# Substitutions in a nanobody against ATP synthase subunit gamma

The target is the F0F1 ATP synthase subunit gamma from Betaproteobacteria.

Target sequence: MSQRREIEAQLALYDDLSGILGAMRSFALAELHRISRREEAQQEVVRVLAQALQDVAPFQPPPEPALVDVWLLLGSVRGFCGSFNEDVVRAWRAKGGQRQPLIVVGERLAATMPEQASLFPVAGADGGLDAAAAIDRILAAFDAARRNVGQTCGLLACLRDEDGVRWQRLLPLPVKTAPAGAPPLMYEQPLVVAAGVSEHFLFHQLLALVLRSIRIENRQRLMQMENALHHLEQGSDELARRRNRLRQEEIVEEIEVITGMRGGMR

Starting nanobody, numbered sequentially along the chain: EVQLVESGGGLVQAGGSLGLSCSASGLTVSESWSGWYRQAPGKQREFVARIFTRGLTKYADTVKGRFTISRDNAKNTVYLQMNSLKPEDTAVYYCSSQRLHGLPYWGQGTLVTVSS

Predicted starting complex, target first:
Amino acid sequence: MSQRREIEAQLALYDDLSGILGAMRSFALAELHRISRREEAQQEVVRVLAQALQDVAPFQPPPEPALVDVWLLLGSVRGFCGSFNEDVVRAWRAKGGQRQPLIVVGERLAATMPEQASLFPVAGADGGLDAAAAIDRILAAFDAARRNVGQTCGLLACLRDEDGVRWQRLLPLPVKTAPAGAPPLMYEQPLVVAAGVSEHFLFHQLLALVLRSIRIENRQRLMQMENALHHLEQGSDELARRRNRLRQEEIVEEIEVITGMRGGMR
Amino acid sequence: EVQLVESGGGLVQAGGSLGLSCSASGLTVSESWSGWYRQAPGKQREFVARIFTRGLTKYADTVKGRFTISRDNAKNTVYLQMNSLKPEDTAVYYCSSQRLHGLPYWGQGTLVTVSS
Repeated sequence: MSQRREIEAQLALYDDLSGILGAMRSFALAELHRISRREEAQQEVVRVLAQALQDVAPFQPPPEPALVDVWLLLGSVRGFCGSFNEDVVRAWRAKGGQRQPLIVVGERLAATMPEQASLFPVAGADGGLDAAAAIDRILAAFDAARRNVGQTCGLLACLRDEDGVRWQRLLPLPVKTAPAGAPPLMYEQPLVVAAGVSEHFLFHQLLALVLRSIRIENRQRLMQMENALHHLEQGSDELARRRNRLRQEEIVEEIEVITGMRGGMR
Repeated sequence: EVQLVESGGGLVQAGGSLGLSCSASGLTVSESWSGWYRQAPGKQREFVARIFTRGLTKYADTVKGRFTISRDNAKNTVYLQMNSLKPEDTAVYYCSSQRLHGLPYWGQGTLVTVSS
């Protein structure tokens, strides 16, 4: 009787946990859909700006080589996303960045990082609506890191992608120009136009990366929640079978008491 | 102007307990990564504990299970409860808070001495 009651309590707990995980799965799925739409749109914006960047390239001085890279690691704000943050930390260690200025996006990534790293923390985006604000925070952190270094800085991003961690150079910008004589003057200020295109390209590249990082985070979270729900379902089935066996044993014992005629016979 | 003021340091016997406080002004601890570091004589400053904006905590392996970091957002104060103190915990303890997008601010330090 008490064994069966204990099993029934465990089944109730598994039901509660399944409900919580189901709600979390629904949230992750909704975020995944929302972010995927925005990421697709953002990829087109980046493509258009990449073309604009190449069109204005003859009006720009050649990019200065970066003397120091600021490293940007994109992590999560929330947990339960498998090895998402740990994969980023592992890639960072493998690349040997312990002495580079470091921008860390997301509290869960920051908690996973070794404490010896020099950090510029950035509040991560909870979802797609927060992503643009996260870019502003990342750019502010980059400006702070540049001032601290006092030298020309590149920007090198690390994010968890579908098949593993990906590294992407954001600065210096990917501009290839053939040497040429002085370009014709435009009717407007060509250096101002080129600077504007460059700033927009950087912003929208960052946004595309942040959106992709959020999408992969939510995909990992969805996978974790589906695995956990599957494990709970198997556990519930096993507990239900044990409860049923105990109930059958109790019925048999009750029948033996009723039919065994102990103590009442002469 | 950001100021962090530590208090609560002192002399304590091995195995004893001591609570440290860090009162902040000029920044909001609930919107910052706050923590405690310590520096023993002749040694480098080392990480002790951190509390993040959403309340997640992290500890150095040498203090895990014995020390607890917490904060009171209404008082804009960060705490470090130190239990089961050992002589190797003797150090100047520094409070640190770091705004997002910025370098950390430091307190003046408070001395903790653990006698054997």

All structures and binding effects described here are computed predictions, not measurements.

## 1. R54->I and L103->V

With R54->I and L103->V, the binder is predicted to underperform the starting design. R54, in CDR2, lies against target V77 and E107, hydrogen-bonds to E107 through its backbone and forms a salt bridge with D126. L103, in CDR3, rests on target F120. The variant cannot be placed reliably. Isoleucine cannot form the salt bridge, but either substitution could be responsible, and neither is kept.

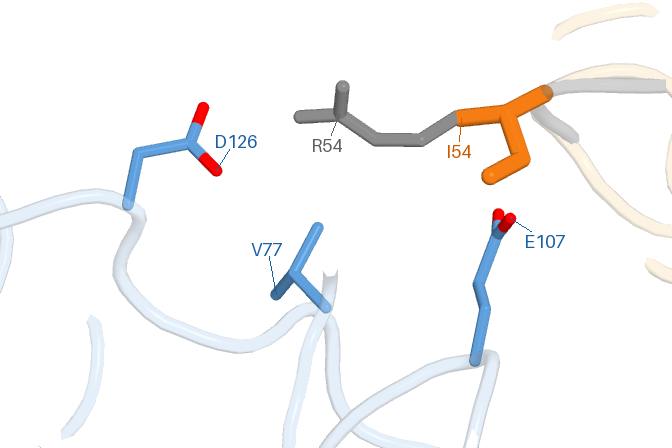
R54->I laid onto the earlier pose, with the old side chain gray, the new one orange and target V77, E107 and D126 blue. The close-ups each come from a single predicted structure, whose polar contacts are dashed; the text goes by what most predictions agree on, which may be fewer bonds.

## 2. Q98->F

Q98->F, compared with the starting design, is predicted to reduce affinity. Q98, in CDR3, sits against target P121, whereas the phenylalanine variant has no dependable binding geometry. A rigid ring may fit poorly where the flexible amide lies. Q98 stays.

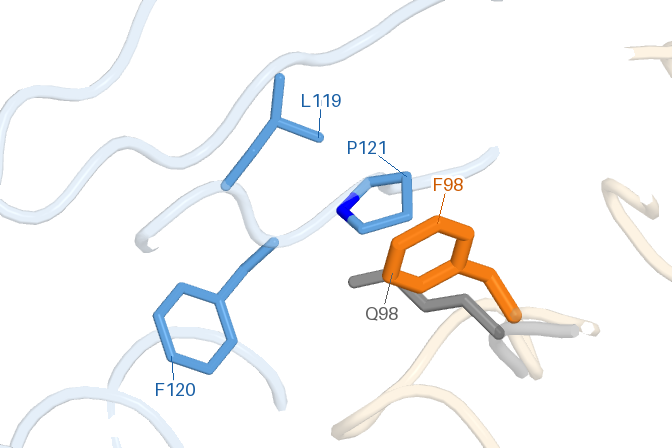
Q98->F beside target L119, F120 and P121.

## 3. L103->N

The predicted change in binding for L103->N is an increase. This CDR3 position trades leucine's contact with target F120 for a hydrogen bond to target N148, while binder H101 loses touch with target R137. Amides can both donate and accept hydrogen bonds, and their pairing plausibly outweighs the lost packing. N103 is carried forward.

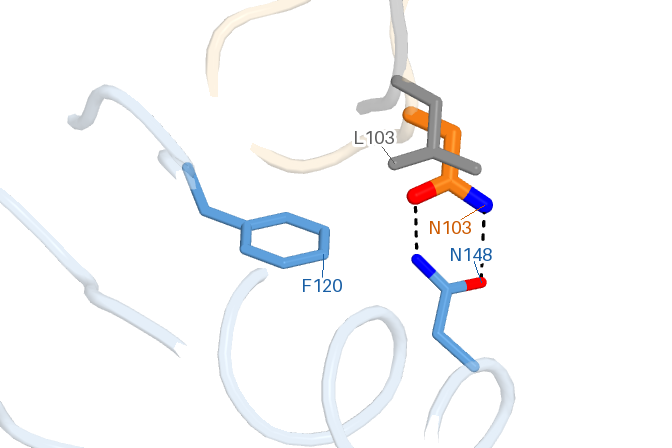
L103->N with target F120 and N148.

## 4. L100->R

With L100->R, the binder is expected to fall far behind the best design so far. L100, in CDR3, makes a nonpolar contact with target A123. The arginine's contacts are uncertain, but partly burying a charge on this surface could be costly. The substitution is dropped.

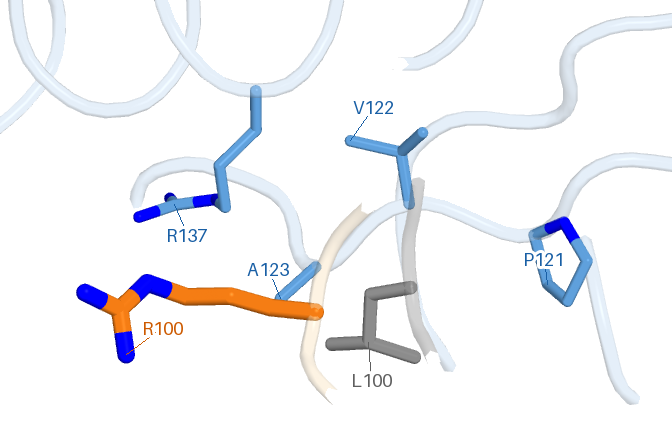
L100->R near target P121, V122, A123 and R137.

## 5. L100->Y

L100->Y is predicted to enhance affinity over the best design so far. Where leucine touches target A123, tyrosine lies along P121 and V122 of a target strand. The neighboring binder residue H101 also gains a backbone-to-backbone hydrogen bond with target P121, suggesting that the broad ring helps seat CDR3 against the strand. Y100 joins N103.

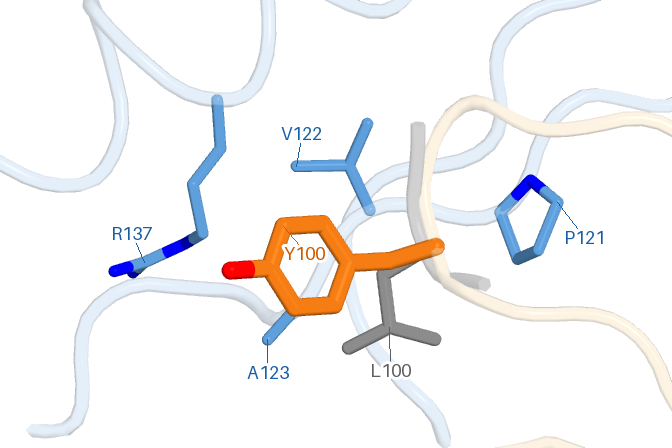
L100->Y near target P121, V122, A123 and R137.

## 6. L56->I

For L56->I, the computed change in binding is a large decrease. In the best design so far, this CDR2 leucine leans on R108 and A111 of a target helix. The variant gives no trustworthy pose. Isoleucine is the same size but branches closer to the backbone, so shape is the likely difficulty. L56 stays.

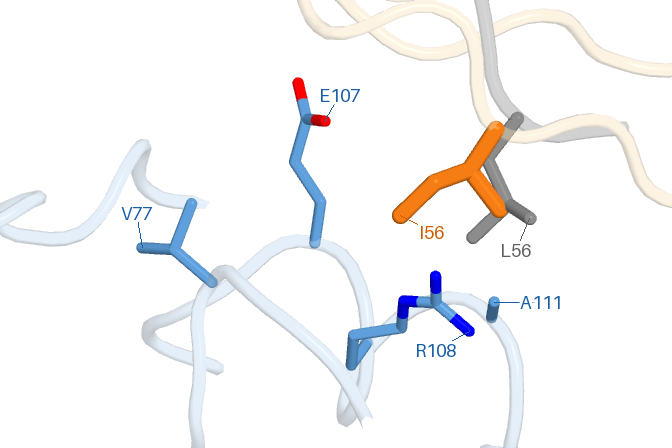
L56->I with target V77, E107, R108 and A111.

## 7. Q98->E

The Q98->E variant is predicted to underperform the best design so far by a wide margin. Q98 now hydrogen-bonds to the backbone of target L119 as well as touching P121. Glutamate's placement is unresolved, but it adds a charge and lacks glutamine's hydrogen-bond donor, either of which could explain the loss. Q98 is retained.

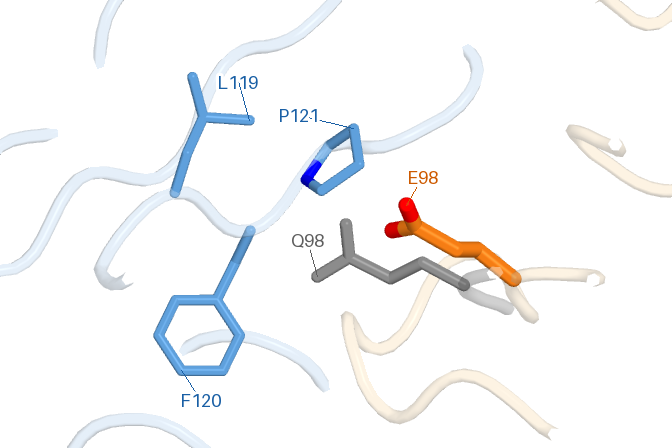
Q98->E beside target L119, F120 and P121.

## 8. K58->Y

K58->Y is predicted to reduce affinity sharply relative to the best design so far. K58, in CDR2, contacts target A111, hydrogen-bonds to the M113 backbone and forms a salt bridge with E115. No reliable complex emerges with tyrosine, perhaps because a neutral ring cannot replace the charged tip of lysine. The variant is set aside.

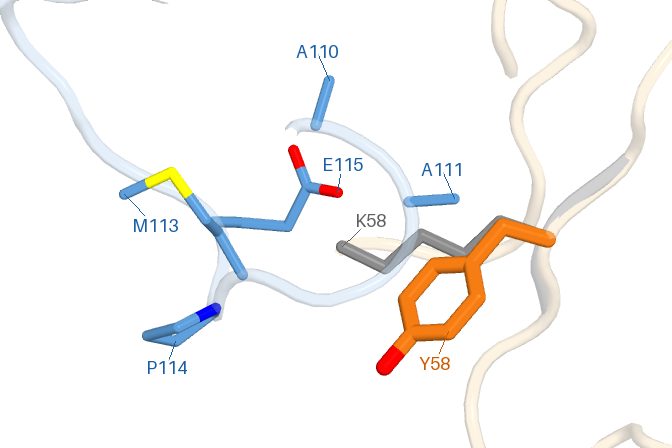
K58->Y laid onto the earlier pose, with target A110, A111, M113, P114 and E115.

## 9. K58->F

The modelled effect of K58->F on binding is a large decrease. Phenylalanine can supply neither lysine's salt bridge to target E115 nor its hydrogen bond to M113, and its own contacts are uncertain. Both aromatic residues fare poorly, which suggests a need for a flexible, positive side chain. K58 stays.

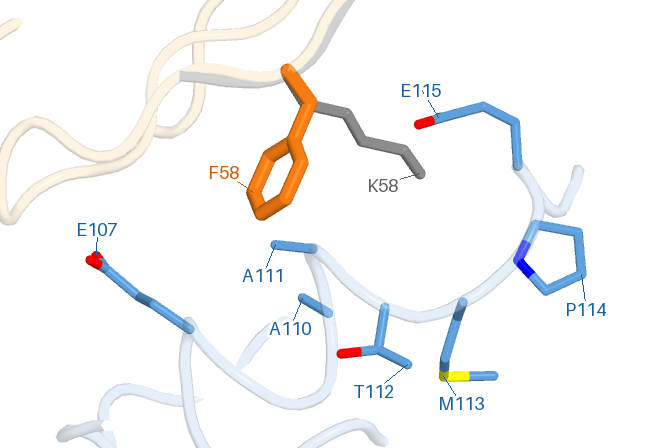
K58->F laid onto the earlier pose, with target residues including A111, M113 and E115.

## 10. F52->L and R54->K

With F52->L and R54->K, both in CDR2, the binder is predicted to perform far below the best design so far. F52 covers target E107, A110 and A111, while R54 reaches target V77, E107 and D126. The variant cannot be positioned with confidence. Hydrophobicity and charge are conserved, so shape or reach may matter, but the effects cannot be separated here. Neither is kept.

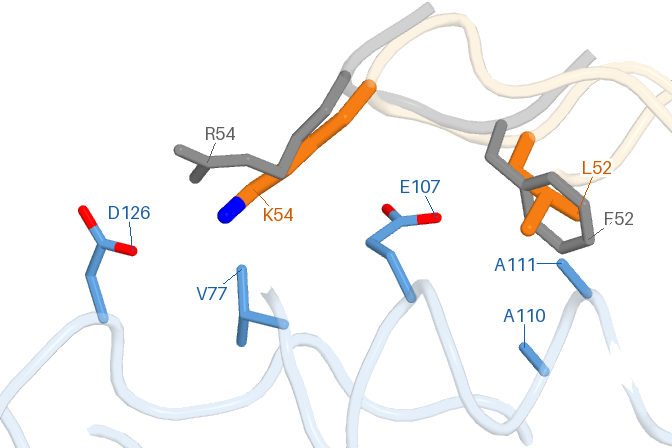
F52->L and R54->K with target V77, E107, A110, A111 and D126.

## 11. F52->L

F52->L alone is predicted to reduce affinity greatly against the best design so far. Its binding geometry is unclear, but leucine probably cannot match the ring's coverage of target E107, A110 and A111. This substitution is enough for a large loss, leaving the effect of R54->K unknown. F52 remains.

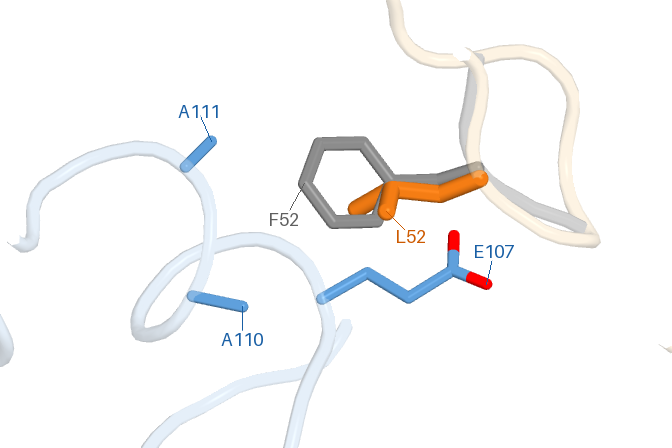
F52->L laid onto the earlier pose, with target E107, A110 and A111.

## 12. R50->K and G102->E

For R50->K with G102->E, the predicted change in binding is an increase. K50, in CDR2, keeps arginine's salt bridge with target E115. E102, in CDR3, only grazes target F120 and P121, as glycine does.

The gains appear elsewhere: binder W33 hydrogen-bonds to target E107, binder K58 hydrogen-bonds to the backbone of target A110, and binder N103 meets target F120. The interface may settle a little differently, but neither substitution can be credited alone. Both are carried forward.

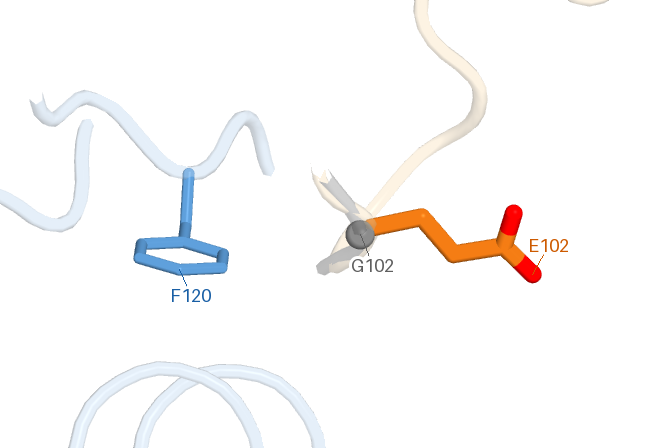
G102->E beside target F120.

## 13. Y100->V

With Y100->V, the binder is expected to trail the best design so far by a long way. Y100 at this stage spans target P121, V122 and A123 and hydrogen-bonds to E107, whereas valine reaches only V122. The hydrogen bonds just gained by binder W33 and K58 also disappear. Valine seems too short for this surface, and Y100 stays.

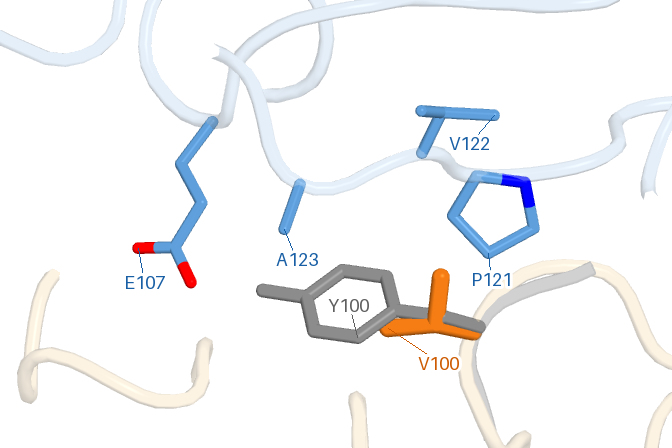
Y100->V with target E107, P121, V122 and A123.

## 14. F52->L

F52->L, now in the design carrying K50 and E102, is predicted to weaken binding greatly. Leucine keeps the contacts with target E107 and A111 but misses A110. Binder W33 also loses its packing and hydrogen bond with target E107, and binder L56 comes away from target A111. The ring therefore appears to support its neighbors as well as cover the helix. F52 is kept.

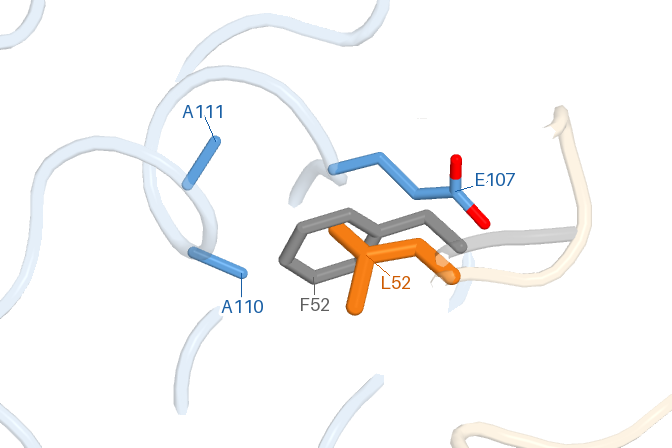
F52->L against target E107, A110 and A111.

## 15. H101->A

The computed change in binding for H101->A is an increase. Like histidine, alanine at this CDR3 position touches target A140 and A141 and makes the backbone hydrogen bond with P121, so these interactions do not need the imidazole ring. Binder W33 and Y100 lose their hydrogen bonds to target E107, and the contacts do not explain the gain. A101 is carried forward.

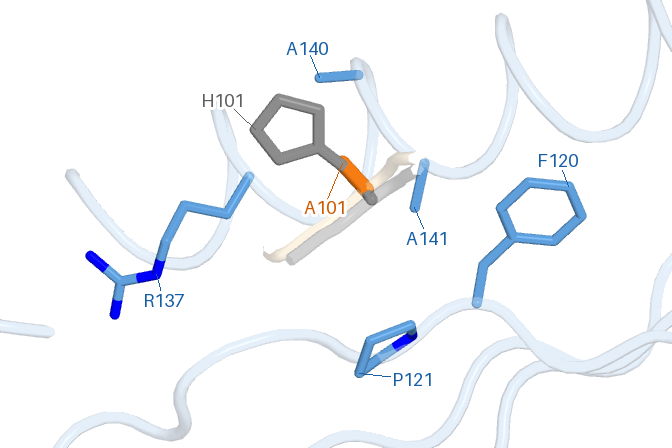
H101->A with target F120, P121, R137, A140 and A141.

## 16. T53->R

The T53->R variant is predicted to fall well short of the best design so far, a large loss. Either residue at this CDR2 position hydrogen-bonds to target E107 through its backbone. However, binder W33 loses contact with E107, and a hydrogen bond from binder K58 moves from the backbone of target A110 to that of A111. Arginine gains no salt bridge, and its bulk may shift the interface. T53 stays.

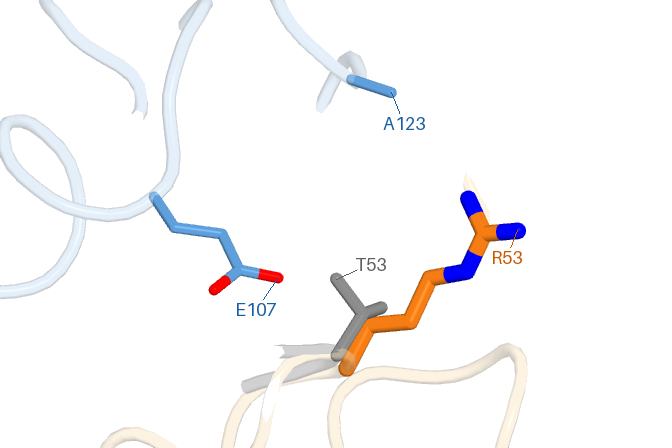
T53->R near target E107 and A123.

## 17. Y100->L

Y100->L, compared with the best design so far, is predicted to reduce affinity. Leucine keeps the contacts with target P121 and A123 but loses V122. The penalty is milder than with valine, consistent with a site that rewards broad coverage by an uncharged side chain. Y100 is retained.

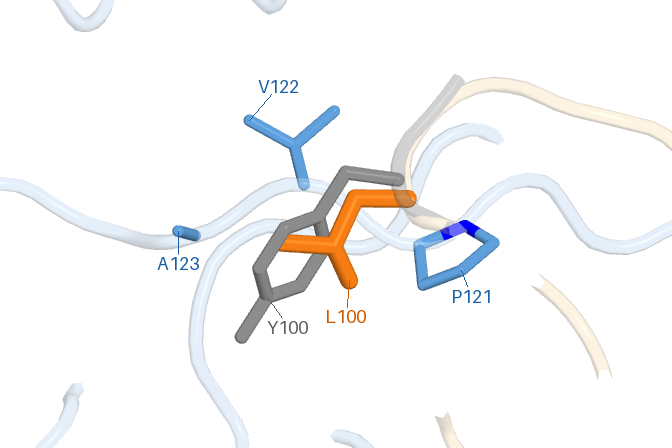
Y100->L with target P121, V122 and A123.

## The resulting design

The best design overall is variant 15, which carries R50->K, L100->Y, H101->A, G102->E and L103->N. It is predicted to bind far better than the starting nanobody, and its interface is modelled with confidence.

Final sequence: EVQLVESGGGLVQAGGSLGLSCSASGLTVSESWSGWYRQAPGKQREFVAKIFTRGLTKYADTVKGRFTISRDNAKNTVYLQMNSLKPEDTAVYYCSSQRYAENPYWGQGTLVTVSS

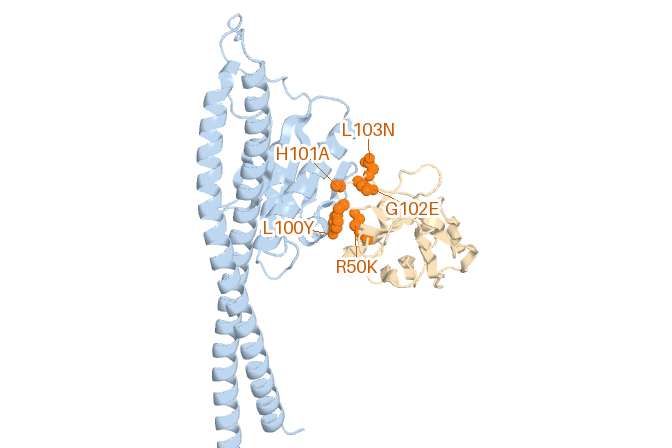
The final complex, with the target pale blue, the binder pale orange and side chains that differ from the start as orange spheres.

## What this target wants from a binder

On the target helix bearing E107, A110 and A111, the predictions favor closely fitted hydrophobic side chains: aromatic W33 and F52, with leucine at binder position 56. Beside them, positive binder residues meet target acids. R54 pairs with E107 and D126, while K50 and K58 pair with E115, which the binder's framework residues Y37 and F47 also contact.

Along the target strand from L119 to V122, the predictions favor a CDR3 with glutamine at 98 to bond to the backbone and a broad tyrosine ring at 100. Alanine is preferred to histidine at 101, where the main chain supplies the hydrogen bond, and asparagine at 103 reaches target N148. K50 and E102 are supported only as a pair.

The predictions disfavor replacing the rings at 52 and 100 with smaller aliphatic groups, isoleucine at 56, aromatic residues at 58, phenylalanine or glutamate at 98, and arginine at 53 or 100. Even conservative substitutions can carry large predicted costs, so shape and hydrogen bonding deserve as much attention as chemical class.